# A nanobody interface with a HEPN family nuclease

The target is a HEPN family nuclease from Comamonadaceae, or possibly one domain of it. Its site combines helical segments with neighbouring loops, and the binder is a nanobody of 125 residues.

Target sequence: MQYERDFPRCFMARTKKNLEQYQGDFEATHLVNSLLGLLIVPKEAQFTNIPDTPVDQLCGDDWGNITDWLGRPTRCDLGHVHTLTLRQFVRRLRNAVAHFEVQPFPERGVVKGFKFADRKSSFEASIPIEDLKRFVQKLCSSLSDQPE

Starting nanobody: EVQLVESGGGLVQPGGSLRLSCAASGVTGDIVQQGWFRQAPGKGREFVATHRVGRYGDRTNYADSVKGRFTISRDNAGNSVYLQMNSLRAEDTAVYYCLFKVRSGSSSFSYKKYWGQGTQVTVSS

The predicted pose of the binder on its target:
Amino acid sequence: MQYERDFPRCFMARTKKNLEQYQGDFEATHLVNSLLGLLIVPKEAQFTNIPDTPVDQLCGDDWGNITDWLGRPTRCDLGHVHTLTLRQFVRRLRNAVAHFEVQPFPERGVVKGFKFADRKSSFEASIPIEDLKRFVQKLCSSLSDQPE
Amino acid sequence: EVQLVESGGGLVQPGGSLRLSCAASGVTGDIVQQGWFRQAPGKGREFVATHRVGRYGDRTNYADSVKGRFTISRDNAGNSVYLQMNSLRAEDTAVYYCLFKVRSGSSSFSYKKYWGQGTQVTVSS
Repeated sequence: MQYERDFPRCFMARTKKNLEQYQGDFEATHLVNSLLGLLIVPKEAQFTNIPDTPVDQLCGDDWGNITDWLGRPTRCDLGHVHTLTLRQFVRRLRNAVAHFEVQPFPERGVVKGFKFADRKSSFEASIPIEDLKRFVQKLCSSLSDQPE
Repeated sequence: EVQLVESGGGLVQPGGSLRLSCAASGVTGDIVQQGWFRQAPGKGREFVATHRVGRYGDRTNYADSVKGRFTISRDNAGNSVYLQMNSLRAEDTAVYYCLFKVRSGSSSFSYKKYWGQGTQVTVSS
């Protein structure tokens, strides 16, 4: 299997296909692997496909109710607390992955979801597996090649 | 069935004030967000203001074009949401719609959006 011209673009398209076609017994692992790829492989410029809109202002888009996943906000984040944008949320997930701050819950037994943390920004999100699946699918579509 | 009824629109001179109200009936789920949007003739519906209910506190947000002039608020029960509009300008002329987002299940993707029928605001001398 070759990645000949545009590795990030090809990776995104194949990740989308694998997400749609997956029929195995390890859905949680498959989902996390897909998320890691989608957050690490694209360059910073490619995240401009992700709206830089506060999650409270989104209309018509179905990214889920992101605030359900957020942990207790802190007052330490810059002294200029603003509404978290979707692009900022995605970058915080990327930071959590990059710093190995991702843990399943419960820690033992059947995985119900994953906790993401970014210590530098005091970010914390706990995302149930069903919500994570739908979010990853939406993220993959947004980062993929646009069909013509 | 959920119904939203806006009121409080009308004709006002530039610099004037109006207070919009939106009353909901038939809501059976948890309200997660309330907001105001507007649509000028021949244009798409645009965001004005929102109030989001959160377990760590509520939050408000405003479009840049209305910050400092408009204030969103709600009653204690949450069945009504208001928009206080001050220092009105001709560009604020639009039909104003309220929005309630109501949870319909346990997933963060399980919610329904309800829109009111709209109330006209006209700012002219």

Residues are numbered sequentially along each chain, not by an antibody scheme. The site centres on the target's stretch from Val55 to Pro73 and a helical surface bearing Asp131, Arg134 and Phe135. It is rich in aspartate, with aromatic rings and glycines among the charges. The nanobody meets it with part of its framework and its three variable loops, CDR1, CDR2 and CDR3.

All structures and changes in binding described here are computed, not measured in the laboratory. Each round makes one or two replacements in the parent, the best design so far, and is judged against it.

## CDR2 beside the target's backbone

Round 1 makes R55D in CDR2, where Arg55 hydrogen-bonds to the backbone of target Asp68 and Leu70. After this replacement, the binder is predicted to hold the target far more loosely than the parent does. No reliable bound arrangement emerges. A likely reason is that aspartate brings negative charge to an already acidic surface.

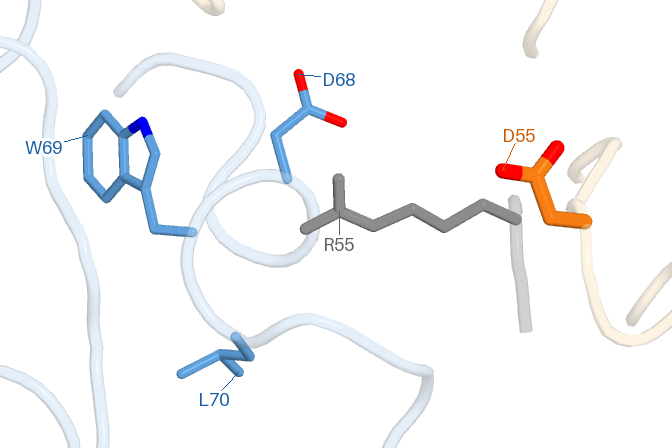
R55D beside target Asp68, Trp69 and Leu70, with the old side chain gray, the new one orange and target residues blue. These views use one predicted model apiece and draw its polar contacts as dashes; the text counts only contacts that most of the models share.

Round 2 makes R55K, exchanging the same backbone-bonding arginine for lysine. This variant is expected to bind more strongly, and it becomes the parent. Lys55 has no lasting contact, and binder Asn61 loses a hydrogen bond to target Thr83, so the contacts do not explain the gain. Together, the two replacements suggest that charge matters more here than the backbone bonds.

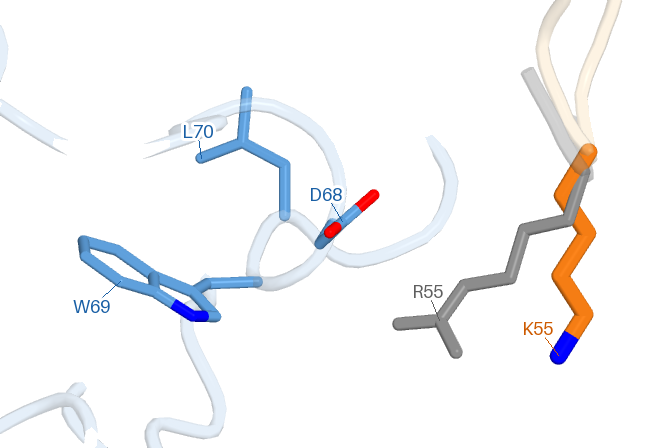
R55K with target Asp68, Trp69 and Leu70.

## CDR3 at the centre, CDR1 at the margin

Round 3 makes S108K in CDR3. Ser108 pairs backbone to backbone with target Asn65, nestles against Asn65, Asp68 and Trp69, and hydrogen-bonds to Asp68, Trp69 and Asp131. With lysine here, predicted binding goes down sharply. The variant cannot be placed with confidence. Although its charge complements the aspartates, lysine is probably too long for a space fitted to a small hydroxyl group.

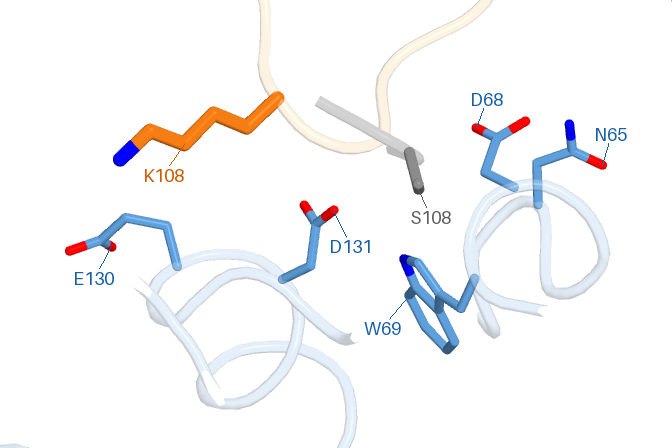
S108K laid onto the parent's pose, with target Asn65, Asp68, Trp69, Glu130 and Asp131.

Round 4 makes R103F, replacing a CDR3 arginine that forms a salt bridge with target Asp68. The replacement severely compromises predicted affinity, leaving no well-defined complex. A phenyl ring offers the carboxylate neither positive charge nor a conventional hydrogen bond, which plausibly accounts for the loss.

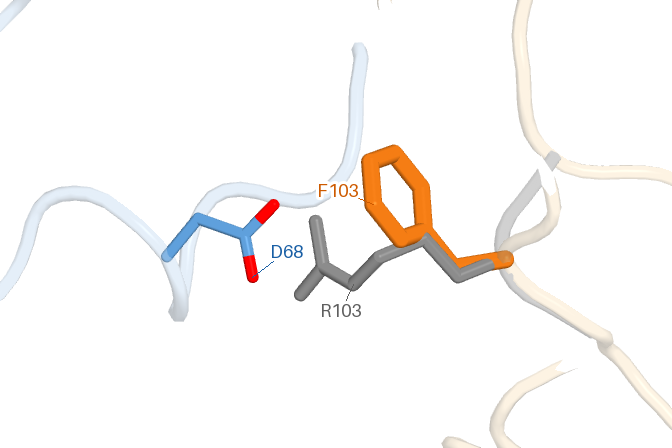
R103F laid onto the parent's pose, with target Asp68.

Round 5 makes K101R/S108F in CDR3. Lys101 hydrogen-bonds to target Asn65, which also belongs to the polar network around binder Ser108. The model suggests that the pair leaves affinity much lower than before, and the bound geometry is uncertain. Crowding at position 108 would agree with round 3, but the effect of Arg101 cannot be separated out.

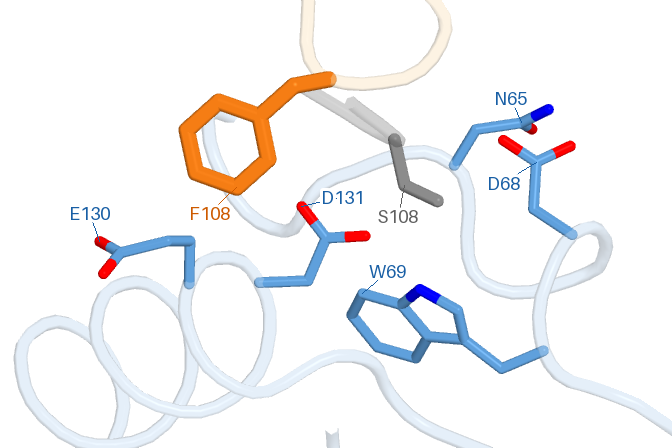
S108F laid onto the parent's pose, with target Asn65, Asp68, Trp69, Glu130 and Asp131.

Round 6 makes Y111R, where the CDR3 tyrosine rests against target Asn65. Afterwards, the modelled binder grips the target much more loosely than the parent does. It finds no dependable position. The flat ring may provide a fit, or a support for the loop, that flexible arginine lacks even when facing an acidic site.

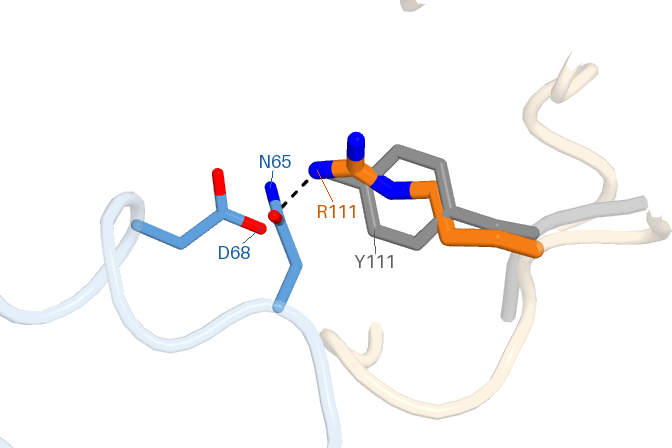
Y111R with target Asn65 and Asp68.

Round 7 makes D30S in CDR1, at an aspartate with no persistent target contact. The variant is predicted to bind about as strongly, and the parent is kept. Ser30 finds no partner either, consistent with a position outside the working interface.

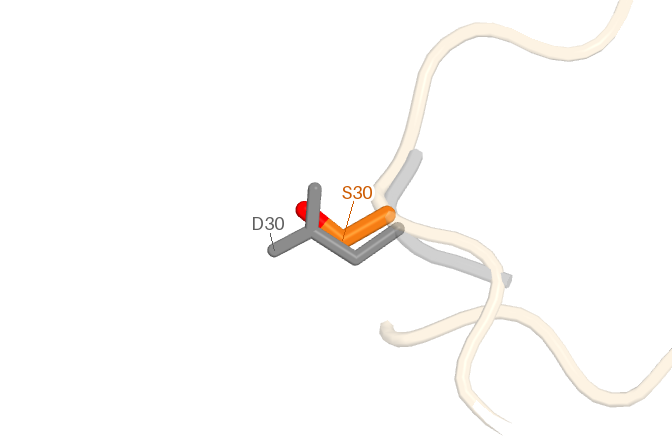
D30S, with no target residue close enough to draw.

Round 8 makes S108A/Y111L, removing both the hydroxyl that bonds to target Asp68, Trp69 and Asp131 and the ring that lies on Asn65. With both replacements, computed binding goes down steeply, and no trustworthy pose remains. Alanine is too small to crowd the site, so lost hydrogen bonds, lost ring packing or both may be responsible.

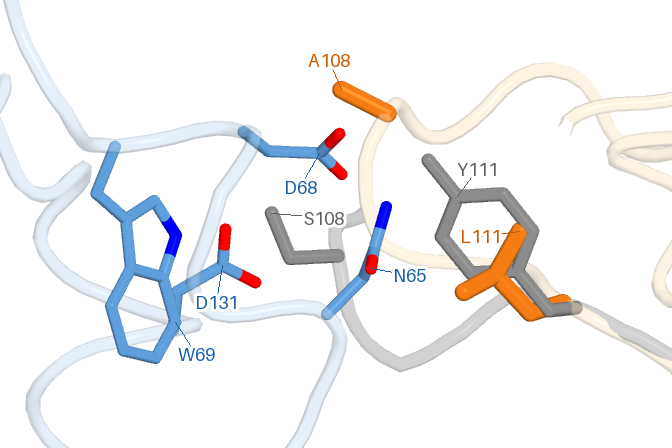
S108A/Y111L laid onto the parent's pose, with target Asn65, Asp68, Trp69 and Asp131.

## The packing surfaces of CDR2 and CDR3

Round 9 makes Y56W in CDR2, where Tyr56 lies along the target loop of Gly71, Arg72 and Pro73. The replacement boosts predicted affinity and joins R55K in the parent. Trp56 keeps that packing and adds a hydrogen bond to the backbone of target Leu70. Indole probably suits this exposed loop because it combines a broad face with an NH donor.

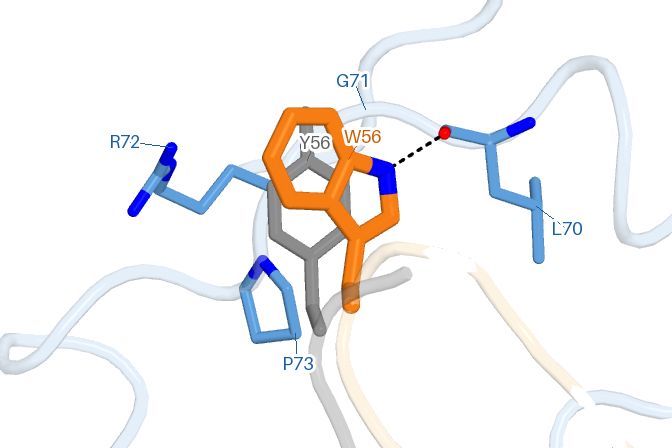
Y56W with target Leu70, Gly71, Arg72 and Pro73.

Round 10 makes T50L at a CDR2 threonine that only grazes target Asp56. The model suggests that this leaves affinity lower than before. Leu50 brushes target Cys59, and binder Lys55 and Trp56 gain contacts with target Leu70. However, binder Phe37, Phe47 and Arg52 lose their packing on target Cys59, Gln57 and Thr67, respectively. The larger, nonpolar side chain appears to shift the target away from the framework.

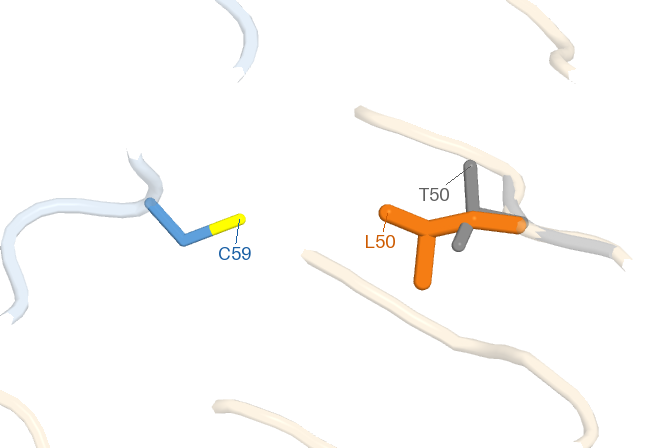
T50L with target Cys59, the old binder laid onto the new pose.

Round 11 makes F109N in CDR3. Phe109 sits among target Trp63, Gly64, Trp69, Asp131, Arg134 and Phe135. After the change, the binder's predicted hold is far looser than the parent's, and no credible complex forms. A small polar amide presumably cannot fill this aromatic-lined hollow as the phenyl ring does.

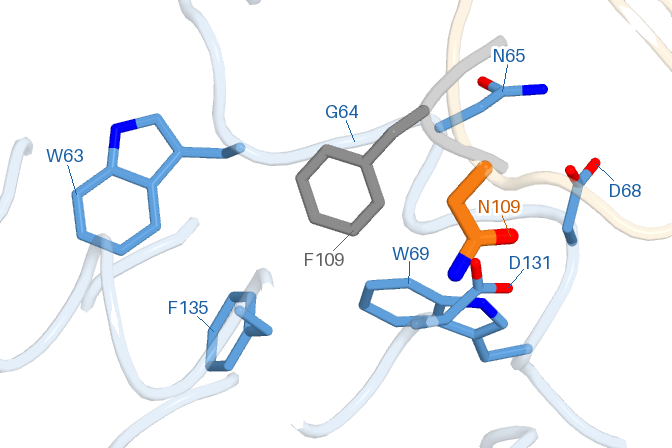
F109N laid onto the parent's pose, with target residues including Trp63, Trp69, Asp131 and Phe135.

## The polar rim

Round 12 makes D58E, lengthening a CDR2 aspartate that has no stable partner on the target. The variant is expected to bind less strongly. Glu58 has no partner either, so the contacts leave the decline unexplained.

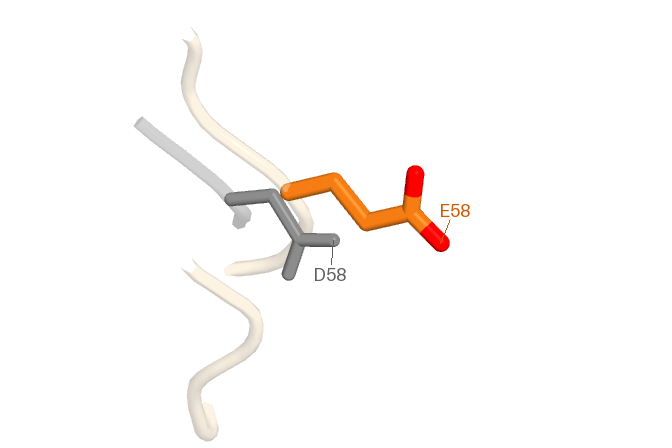
D58E, with no target residue near enough to show.

Round 13 makes D30S/S110D, in CDR1 and CDR3, where neither original residue consistently touches the target. With this pair, predicted binding goes up, and both replacements pass into the parent. Ser30 remains unengaged, while Asp110 forms a salt bridge with target Arg134. Because D30S alone is neutral in an earlier parent, the new charge pair is the likely source of the gain.

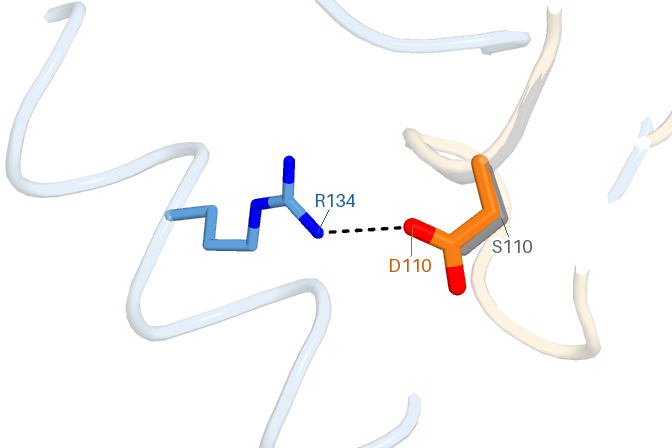
S110D with target Arg134.

## The flank around target Asp56 and Asn65

Round 14 makes R52A in CDR2. Arg52 forms a salt bridge with target Asp56, lies against Asp56 and Thr67, and hydrogen-bonds to Asn65, Thr67 and the backbone of Val55. The replacement largely spares predicted affinity, but is not carried forward. Ala52 scarcely reaches target Asp56, and binder Asn61 loses its hydrogen bond to target Gln57. Meanwhile, binder Arg59 takes up a salt bridge with Asp56 and both bonds to and packs against Thr67. One arginine seems able to stand in for another.

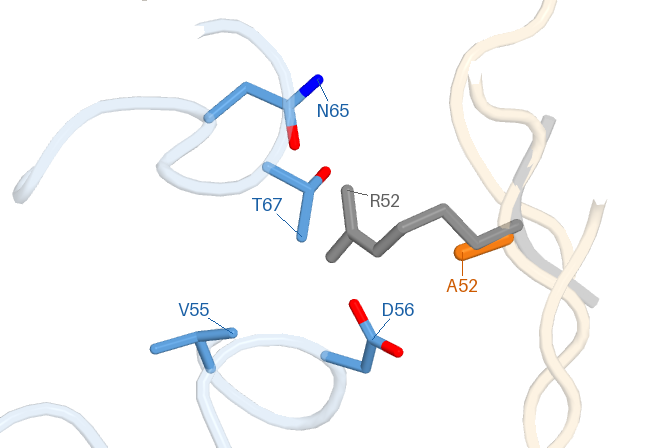
R52A with target Val55, Asp56, Asn65 and Thr67.

Round 15 makes T50L/R52S, altering both the threonine that skims target Asp56 and the arginine that pairs with it. The model puts affinity lower than before. Both new side chains touch the target only lightly. Binder Asn61 switches its hydrogen bond from target Gln57 to Asp56, and binder Lys113 gains packing on target Cys59. Arg59 does not step in this time, but since T50L is unfavorable by itself, the serine's share is unclear.

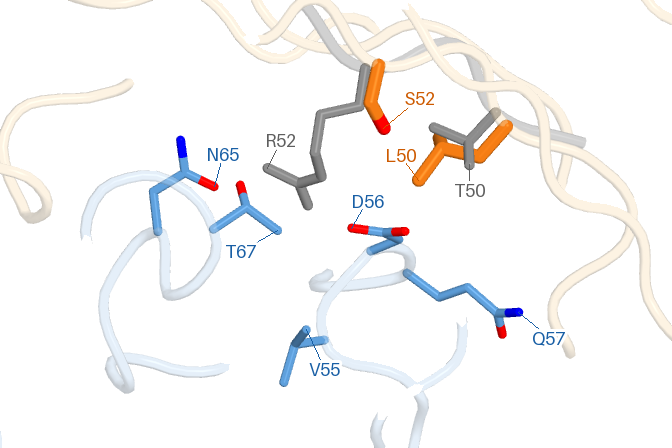
T50L/R52S with target Val55, Asp56, Gln57, Asn65 and Thr67.

Round 16 makes T50L/D58E in CDR2, where Thr50 lightly meets target Asp56 and Asp58 has no regular contact. The resulting binder is predicted to hold on far more loosely than the parent. Leu50 grazes target Asp56 and Gln57, while Glu58 stays unpaired. Hydrogen bonds from binder Gln33 to the target's Asp56 backbone and from binder Asn61 to target Gln57 disappear, as does the packing of binder Tyr111 on target Gly64. Each replacement is unfavorable alone, and their costs appear to accumulate.

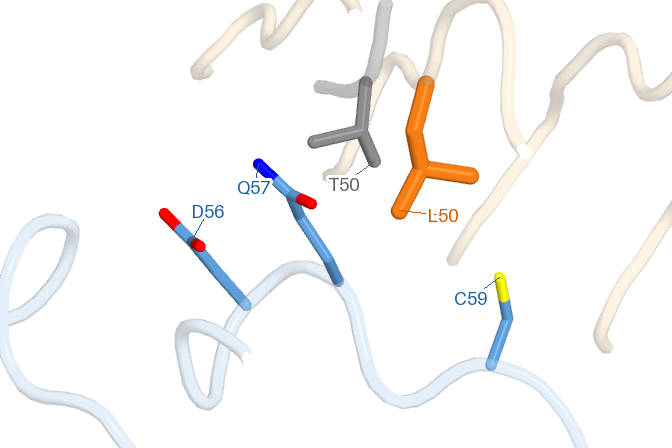
T50L with target Asp56, Gln57 and Cys59.

Round 17 makes V32K/S106P. Val32 in CDR1 just reaches target Asn65, whereas Ser106 in CDR3 has no sustained contact. The variant is expected to bind less strongly. Neither new residue engages the target. Binder Tyr111 gains packing on target Asn65 but loses its hydrogen bond to the target's Asp61 backbone, and binder Asn61 loses its bond to target Gln57. Either replacement might reshape its loop, and their effects cannot be told apart.

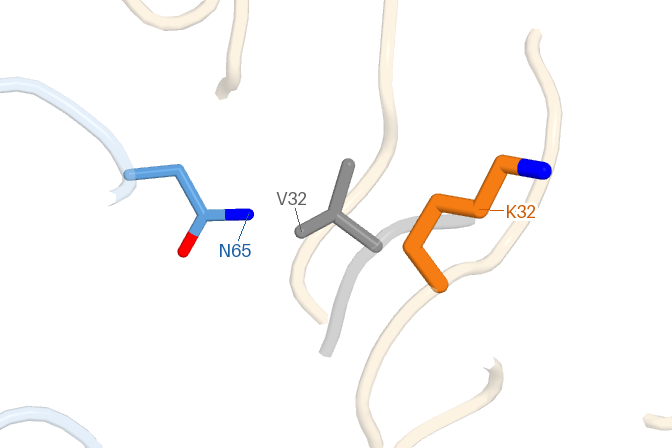
V32K with target Asn65.

## The interface as a whole

The best design comes from round 13 and carries D30S/R55K/Y56W/S110D. Its predicted binding is far better than that of the starting nanobody, although confidence in the modelled interface is only moderate.

Final nanobody: EVQLVESGGGLVQPGGSLRLSCAASGVTGSIVQQGWFRQAPGKGREFVATHRVGKWGDRTNYADSVKGRFTISRDNAGNSVYLQMNSLRAEDTAVYYCLFKVRSGSSSFDYKKYWGQGTQVTVSS

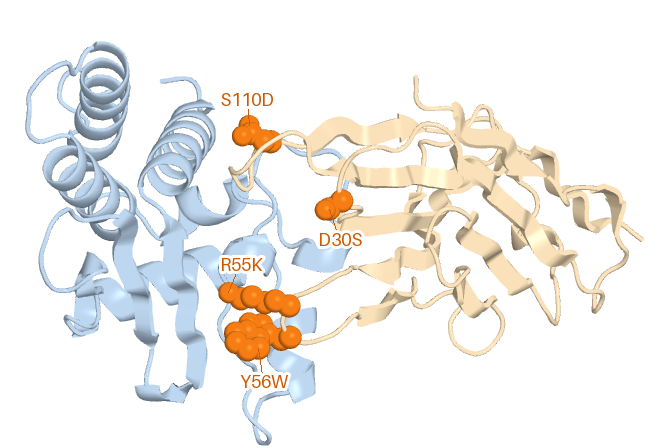
The whole final complex, with the target pale blue, the binder pale orange and the side chains that differ from the start as orange spheres.

The predictions favor a binder anchored by CDR3. A small hydroxyl side chain at 108 fits among target Asp68, Trp69 and Asp131, and an aromatic ring at 109 meets target Trp63, Trp69 and Phe135. Tyrosine at 111 lies along the target loop around Gly64. Charges are best matched locally, with binder Arg103 facing target Asp68 and binder Asp110 facing target Arg134.

In CDR2, the predictions prefer lysine at 55 and tryptophan at 56. Arg52 appears dispensable when Arg59 can reach target Asp56 in its place. They disfavor bulk at 108, a small polar residue at 109, arginine at 111, loss of the cation at 103, an acid at 55 and leucine at 50. D58E and V32K/S106P are also best avoided, even though those positions make little or no contact with the target.